# Side-chain replacements in a nanobody against UPF0102 protein EIL50_00425

The target is the bacterial UPF0102 protein EIL50_00425: MSWRGSPKHVAYRKGVWGERLAALFLQLKGYRILARRYRTPVGELDVIAQKGAMIVAVEVKKRATLREAQEILAMCSHQRMYRALSFYLTHHGRYATYDIRLDGVCLGAWFFPVHMRGLSR

The starting nanobody, numbered sequentially along the chain: QVQLQESGGGLVQAGGSLRLSCAASGSISGILIMGWYRQAPGKQREFVAISFGEVTNYAGSVKGRFTISRDNAKNTVYLQMNSLEPEDTAVYYCNVKLPGRNYWGQGTQVTVSA

Computed backbone of the complex, before any changes:
Amino acid sequence: MSWRGSPKHVAYRKGVWGERLAALFLQLKGYRILARRYRTPVGELDVIAQKGAMIVAVEVKKRATLREAQEILAMCSHQRMYRALSFYLTHHGRYATYDIRLDGVCLGAWFFPVHMRGLSR
Amino acid sequence: QVQLQESGGGLVQAGGSLRLSCAASGSISGILIMGWYRQAPGKQREFVAISFGEVTNYAGSVKGRFTISRDNAKNTVYLQMNSLEPEDTAVYYCNVKLPGRNYWGQGTQVTVSA
């Protein structure tokens, strides 16, 4: 969790508010939140969620604009996310048969989240 | 785009050993998770073993008896099954997960007689 930008209270809140808003948004869409800020030796996942027999790793990006958030999300290492999600699955055997998916939640200056299901690549 | 071929099943007496193989072909760069599952007659498919890099996990009923391993040069995952019991009788399935994709093999029969 890093502090960035000015005013400093806005930068300090970035990770906390964005992630919590994304989680609430997903819950309203019928997702069950399994973990937040899940740390592994190969990286951290912002959110791990479930809907049906699908386990989803969700990367949350908040920037000054929605376009900017979407651009940064497109640059995320899908390999890193899958490695971290795979770590989760090896330690939570009940989900081992489930399908897996990578998603993103993007937020701009306005707190209207955009849920991007099934990230390309 | 990925094809899985299991082999190594068969009939064995209780206490015996078998080694299952699952060879992956096609566009297999970036395979992240490989695992083994089994389905006994009249039962649901259940988790047996899973491998991710150097990390492994096993179902409690097979821990200490089964070992999962990989040969990355051959794109093959193995399941060494020792001290087999009649309760291990099932069709064993290979599973491979890639980014956005989930592949299953056709299954190989393992039968353990008393």
């Amino acid at each position: 969790m890093s502090w960035r930008g000015s005013p400093k209270h806005v930068a300090y809140r970035k990770g906390v508010w964005g992630e919590r808003l994304a989680a609430l948004f997903l819950q309203l869409k019928g997702y069950r939140i399994l973990a937040r800020r899940y740390r592994t030796p190969v990286g951290e996942l912002d959110v791990i969620a479930q809907k049906g027999a699908m386990i989803v790793a969700v990367e949350v990006k908040k920037r000054a604009t929605l376009r900017e958030a979407q651009e940064i999300l497109a640059m995320c290492s899908h390999q890193r996310m899958y490695r971290a999600l795979s770590f989760y699955l090896t330690h939570h055997g009940r989900y081992a048969t489930y399908d897996i998916r990578l998603d993103g939640v993007c937020l701009g200056a306005w707190f209207f989240p955009v849920h991007m299901r099934g990230l390309s690549r | 785009q990925v094809q899985l071929q299991e082999s190594g099943g068969g009939l064995v007496q209780a206490g015996g050993s078998l080694r299952l193989s699952c060879a992956a072909s096609g566009s297999i760069s970036g395979i992240l998770i490989m695992g083994w599952y089994r389905q006994a007659p009249g039962k649901q498919r259940e988790f047996v073993a899973i491998s991710f890099g150097e990390v492994t996990n096993y179902a409690g009923s097979v821990k200490g008896r089964f070992t999962i391993s990989r040969d990355n040069a051959k794109n093959t995952v193995y399941l060494q099954m020792n001290s087999l019991e009649p309760e291990d009788t099932a069709v064993y399935y290979c599973n491979v997960k890639l980014p956005g994709r989930n592949y299953w093999g056709q299954g190989t029969q393992v039968t353990v007689s008393a």

All structures and effects on binding described here are computed estimates, and none has been tested experimentally.

## 1. Valine in place of Gly100

This variant ranks worse than the starting nanobody, which remains the baseline. In CDR3, the backbone of Gly100 hydrogen-bonds to target Tyr82. Valine may restrict a loop shape that glycine allows, but the variant has no reliable pose to check this against.

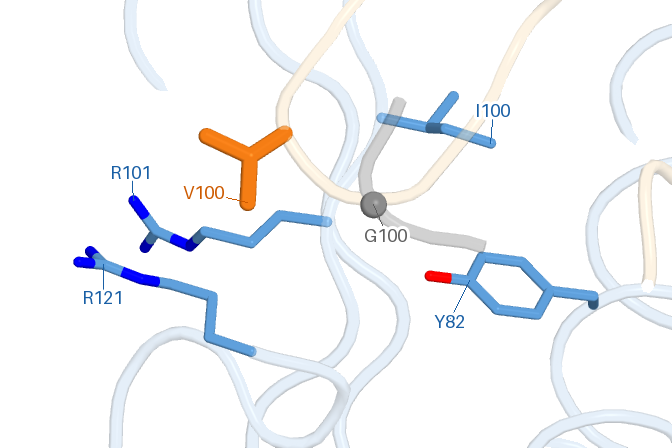
Nanobody Gly100 (gray) and its valine replacement (orange), with target Tyr82, Ile100 and Arg101 (blue). Throughout, dashed lines are the polar contacts of just the one model drawn; a bond that most other predictions lack is treated as absent in the text.

## 2. Tryptophan in place of Phe52

Tryptophan underperforms in silico and is dropped. Phe52, in CDR2, rests against Arg83, Ser86 and Phe87 on a target helix. The larger ring may not fit there, although the modeled complex is too uncertain to tell.

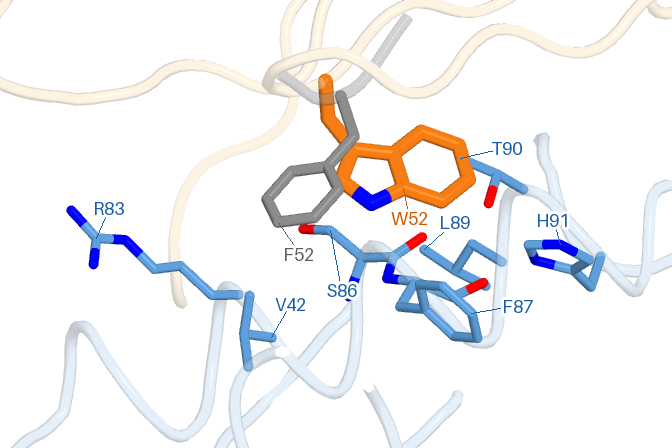
Tryptophan in place of Phe52, overlaid on the baseline pose near target Arg83, Ser86 and Phe87.

## 3. Tyrosine in place of Asn102

The variant comes out behind in the prediction, so Asn102 stays. This CDR3 asparagine hydrogen-bonds to target Asp99. With tyrosine, the nanobody cannot be placed confidently, leaving the cause open.

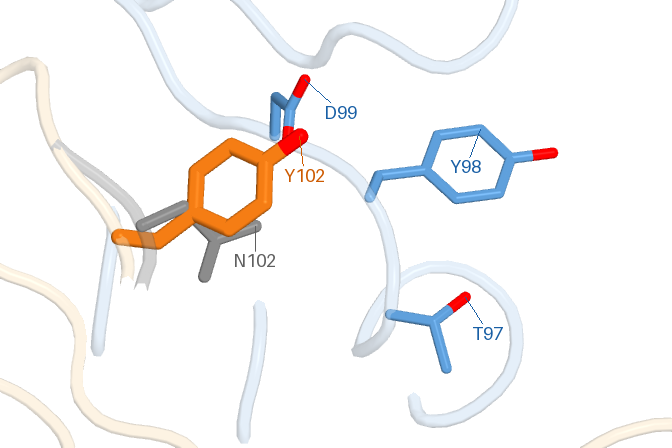
Tyrosine in place of Asn102, overlaid on the baseline pose near target Thr97, Tyr98 and Asp99.

## 4. Tyrosine in place of Val55

This CDR2 replacement ranks better and becomes the baseline. Valine only grazes target Phe87, Thr90 and His91, whereas tyrosine, in a shifted pose, lies against target Val42 and Arg83. Nanobody Asn57 gains a hydrogen bond to target Thr90, while nanobody Pro99 and Trp104 meet target Ser120 and Ala96, respectively. Both the longer reach and the repositioning may contribute.

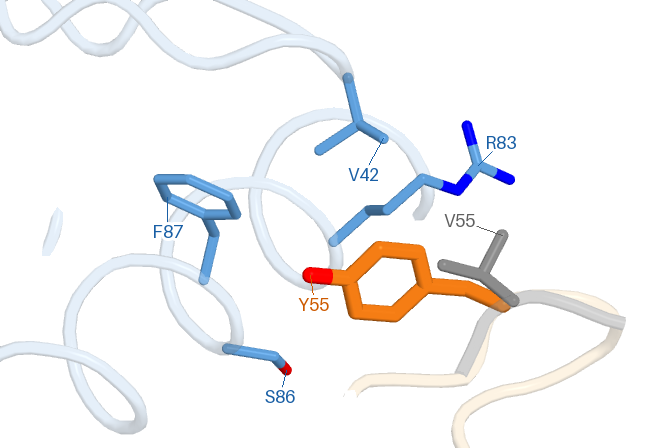
Tyrosine in place of Val55 near target Val42 and Arg83, with the previous nanobody overlaid on the new pose.

## 5. Lysine in place of Arg101

Lysine ranks level with the baseline and is not adopted. Neither side chain makes lasting contact with the target from this CDR3 position, and both are positive, which probably explains the indifference.

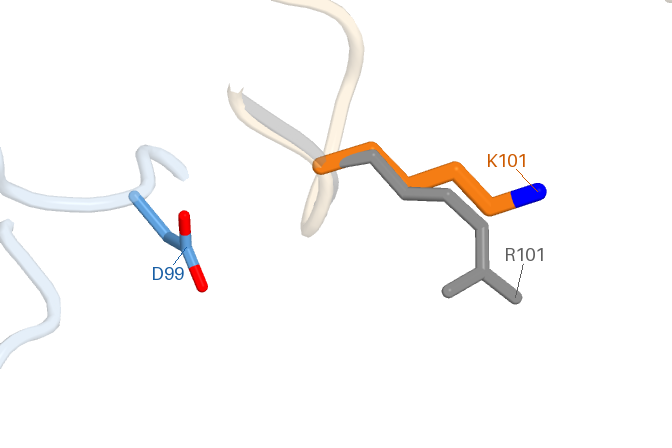
Lysine in place of Arg101, with target Asp99.

## 6. Arginine in place of Lys97

The replacement is predicted to be tolerated, without gain, so lysine stays. In CDR3, Lys97 lies against target Leu89 and Ile100 and hydrogen-bonds to the target backbone at Ala96 and Tyr98. Arginine keeps only the Ala96 bond, and nanobody Gly100 and Asn102 also lose hydrogen bonds. New contacts may compensate, including a backbone hydrogen bond from nanobody Leu98 to target Tyr82.

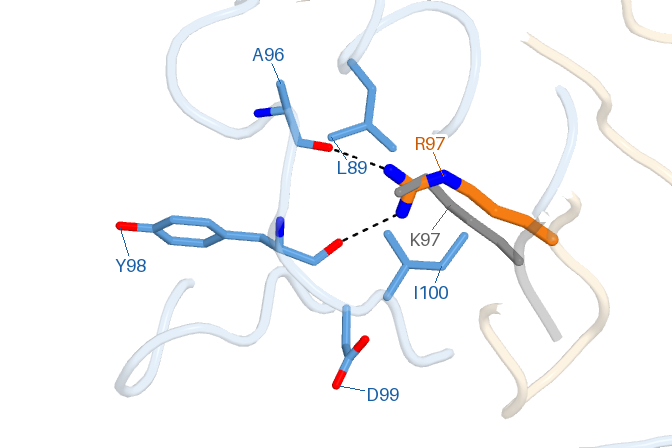
Arginine in place of Lys97, with target Leu89, Ala96, Tyr98 and Ile100.

## 7. Threonine in place of Tyr55

The prediction puts the two about even, and tyrosine is retained. Threonine still touches target Arg83 but misses Val42, and nanobody Trp104 leaves target Ala96. In this pose, those lost contacts appear dispensable.

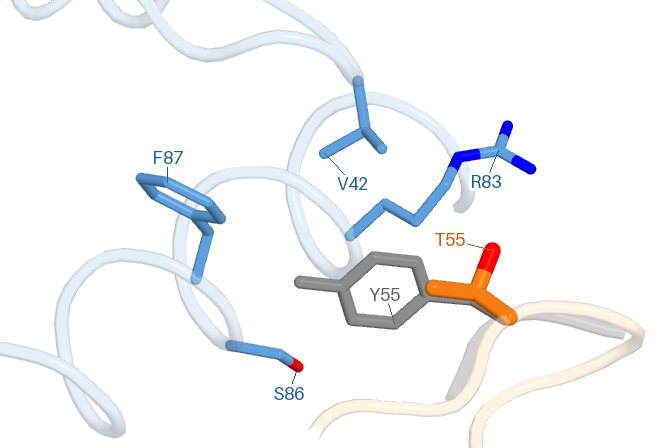
Threonine in place of Tyr55, with target Val42 and Arg83.

## 8. Serine in place of Ile50

Serine scores on a par with the baseline and is not carried forward. Ile50, in CDR2, sits against target Thr90, while the smaller serine only brushes target Ser86 and Thr90. A new contact between nanobody Ile33 and target Ser86 may offset the loss.

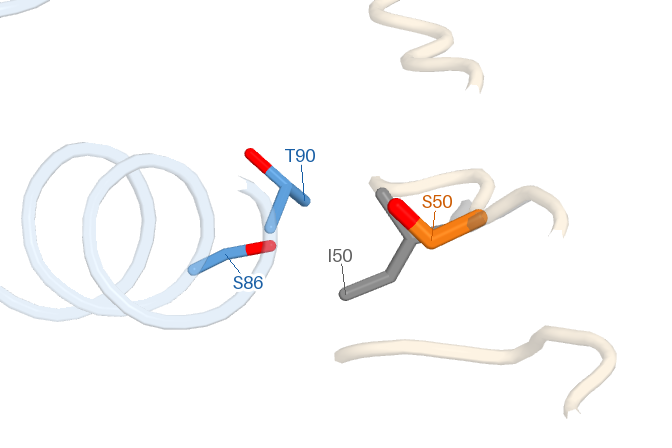
Serine in place of Ile50, with target Ser86 and Thr90.

## 9. Aspartate in place of Gly53

This variant scores far above the baseline and replaces it, carrying Tyr55 along. Neither residue at this CDR2 position steadily touches the target, so direct contacts do not explain the gain.

The pose shifts, however. Nanobody Ile33 settles against target Tyr82 and Ser86, and its backbone hydrogen-bonds to that tyrosine. Meanwhile, nanobody Tyr55 leaves target Val42, and some contacts with target Thr90 disappear. Aspartate is less flexible than glycine and may act by shaping the loop.

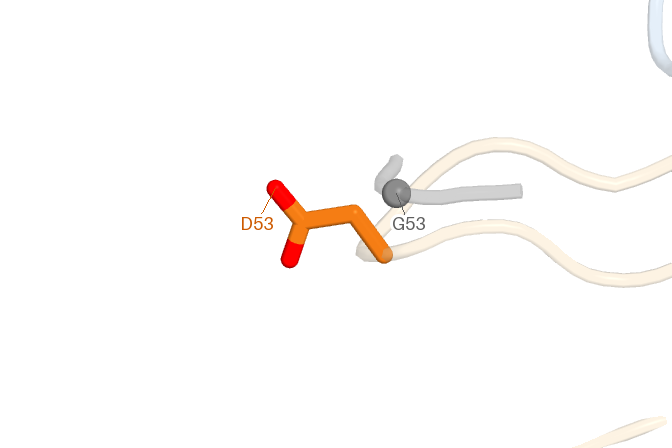
Aspartate in place of Gly53, with the previous nanobody overlaid on the new pose and no target residue near enough to draw.

## 10. Isoleucine in place of Pro99

Isoleucine is predicted to be severely damaging and is discarded. Both residues contact target Tyr82, Leu102 and Ser120 from CDR3. Elsewhere, nanobody Ile33, Asn57 and Leu98 lose packing, although Asp53 gains a salt bridge to target Arg83. Proline's ring restrains the backbone and may help position the surrounding interface.

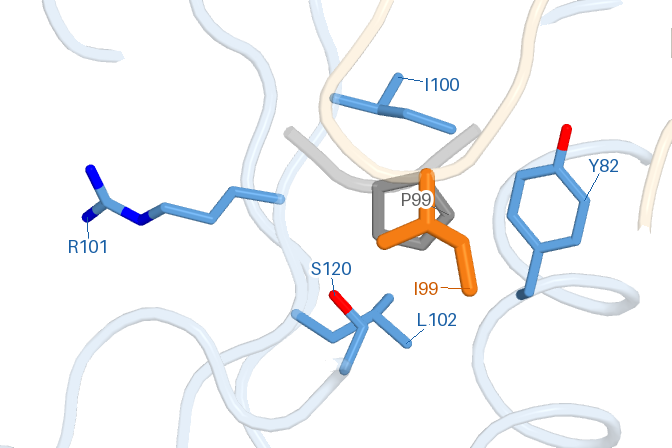
Isoleucine in place of Pro99, with target Tyr82, Leu102 and Ser120.

## 11. Valine in place of Ile31, leucine in place of Ile33, tyrosine in place of Asn57

Together, these replacements outperform the baseline in silico, and all three are carried forward. In CDR1, Val31 only skims target Tyr82, as isoleucine does. Leu33 keeps the backbone hydrogen bond to target Tyr82 and the packing against Ser86 and Leu89, but stops packing against that tyrosine.

In CDR2, Tyr57 gives up asparagine's hydrogen bond to the backbone of target Thr90, still rests on that residue, and reaches target Gly93. Nanobody Ile50 gains contact with target Leu89, and nanobody Pro99 with target Ile100, while Lys97 loses its bond to target Ala96. No single replacement can take the credit.

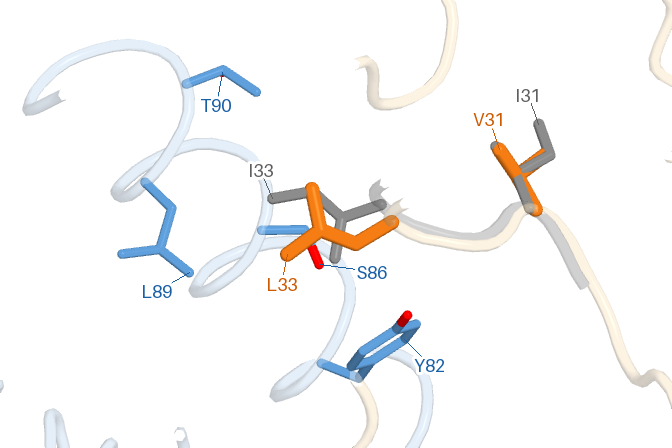
Leucine in place of Ile33 and valine in place of Ile31, with target Tyr82, Ser86 and Leu89.

## 12. Glutamine in place of Phe52

Glutamine comes out far behind in the prediction, so Phe52 stays. Contact with target Arg83 survives, but that with Ser86 goes, and nanobody Phe47, Ile50 and Tyr55 also lose packing. Since tryptophan also ranks worse, the site seems to suit a nonpolar ring of moderate size.

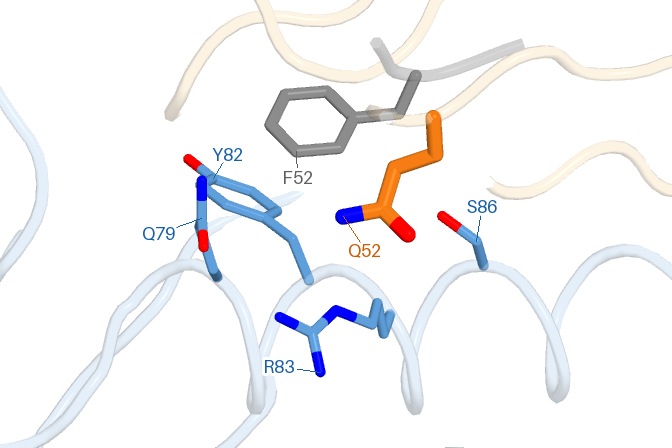
Glutamine in place of Phe52 near target Arg83 and Ser86, with the baseline overlaid on the new pose.

## 13. Aspartate in place of Asn102

The ranking is essentially unchanged, and asparagine is kept. Aspartate trades the hydrogen bond to target Asp99 for a close approach of two negative charges. That is normally unfavorable, so this contact probably matters little.

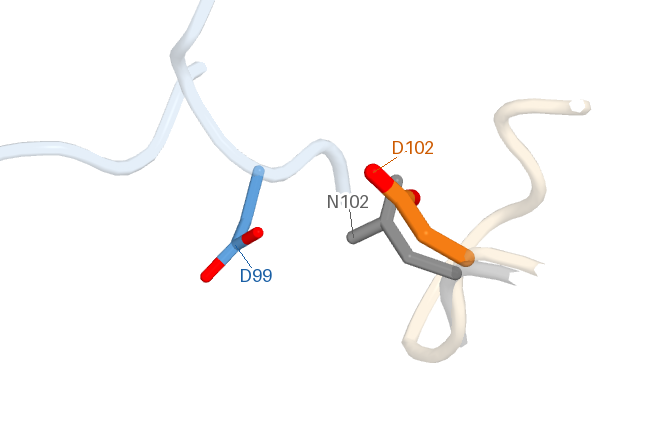
Aspartate in place of Asn102, with target Asp99.

## 14. Phenylalanine in place of Leu33

This variant ranks far worse and is set aside. Phenylalanine touches target Tyr82, Ser86 and Ile100, but lacks leucine's contact with target Leu89 and its backbone hydrogen bond to Tyr82. The pose shifts, and nanobody framework residues Tyr37 and Phe47 lose their contacts with target Ala96. The ring is probably too bulky for the baseline arrangement.

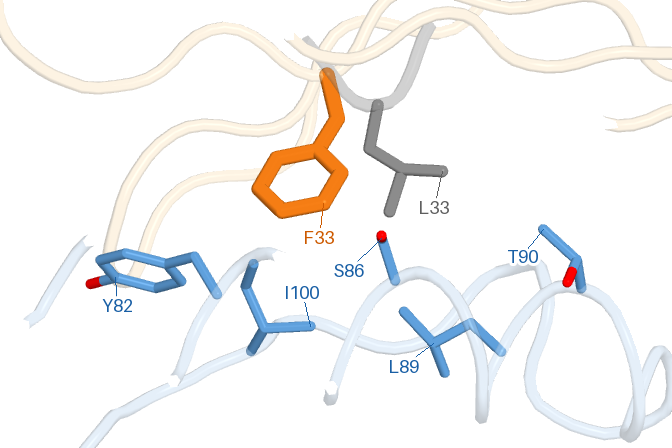
Phenylalanine in place of Leu33, with target Tyr82, Ser86, Leu89 and Ile100.

## 15. Tyrosine in place of Lys97

Tyrosine scores far below lysine, which is retained. Lys97 runs along target Leu89 and Ile100 to hydrogen-bond with the backbone of target Tyr98. The variant yields no dependable pose, but the earlier tolerance of arginine suggests a preference for a long, flexible, positive side chain.

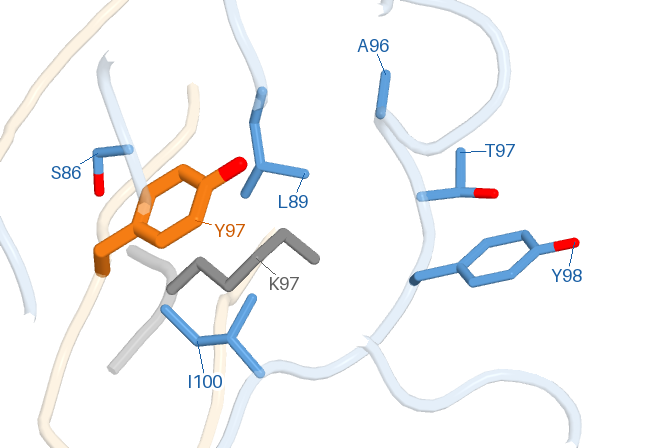
Tyrosine in place of Lys97, with target Leu89, Tyr98 and Ile100.

## 16. Threonine in place of Tyr55

On the current baseline, threonine underperforms in silico and is dropped. Tyr55 now spans target Phe87, Thr90 and His91, of which threonine reaches only His91. Nanobody Ile50 also loses touch with target Leu89. The same replacement is neutral in variant 7, so the ring's value seems to depend on the surface it faces.

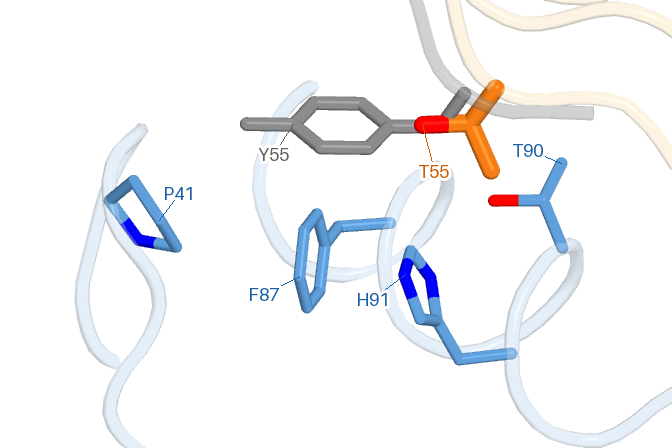
Threonine in place of Tyr55, with target Phe87, Thr90 and His91.

## 17. Valine in place of Pro99

The prediction puts valine far behind, and proline stays. Valine keeps contact with target Tyr82 and Leu102 and adds target Arg101, but loses Ile100 and Ser120. Isoleucine fares similarly while keeping proline's partners, so backbone shape is the likelier shared cause.

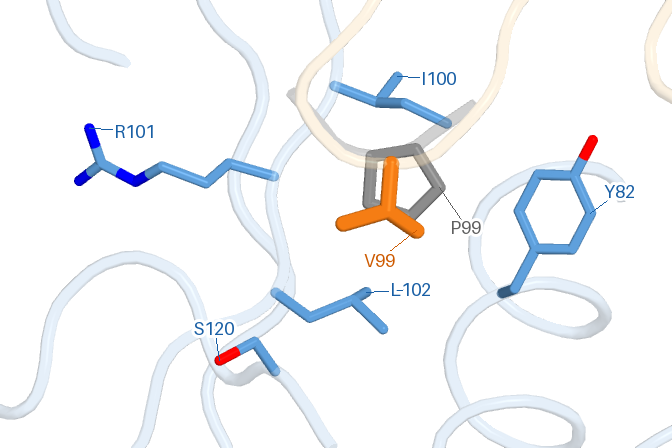
Valine in place of Pro99, with target Tyr82, Ile100, Arg101, Leu102 and Ser120.

## What the predictions favor

The best design is variant 11, which carries Val31, Leu33, Asp53, Tyr55 and Tyr57. It ranks far better than the start, and its interface is predicted with confidence.

Its sequence: QVQLQESGGGLVQAGGSLRLSCAASGSISGVLLMGWYRQAPGKQREFVAISFDEYTYYAGSVKGRFTISRDNAKNTVYLQMNSLEPEDTAVYYCNVKLPGRNYWGQGTQVTVSA

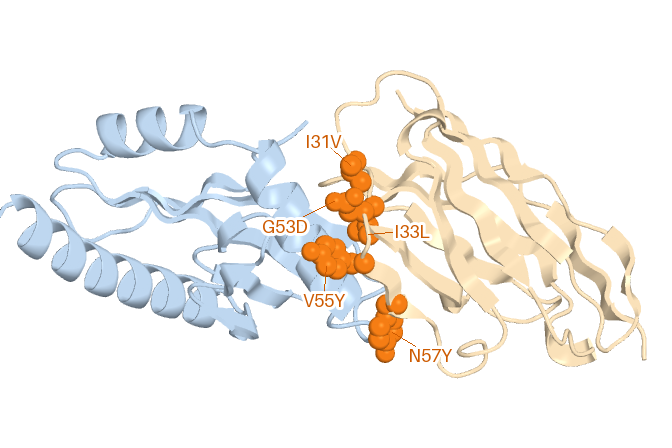
The final complex, with the target pale blue, the nanobody pale orange and side chains that differ from the start as orange spheres.

The predictions favor covering the target helix from Tyr82 to His91 with closely fitted side chains. On the nanobody, that means an aliphatic residue at 33, phenylalanine at 52 and, in the final pose, tyrosine at 55. Tyr57 extends the coverage, though its separate value is unknown. Aspartate at 53 is strongly favored despite making no steady contact.

Between that helix and the target's Ala96 to Leu102 stretch, the models favor a long, positive side chain at nanobody position 97, proline at 99 and glycine at 100, whose backbone pairs with that of target Ile100. Framework Tyr37 and Phe47 support this region through target Ala96.

Nanobody positions 50 and 101 look more forgiving, and 102 accepts aspartate. The predictions argue against bulky rings at 33, 97 and 102, a larger ring or polar chain at 52, and beta-branched residues at 99 and 100.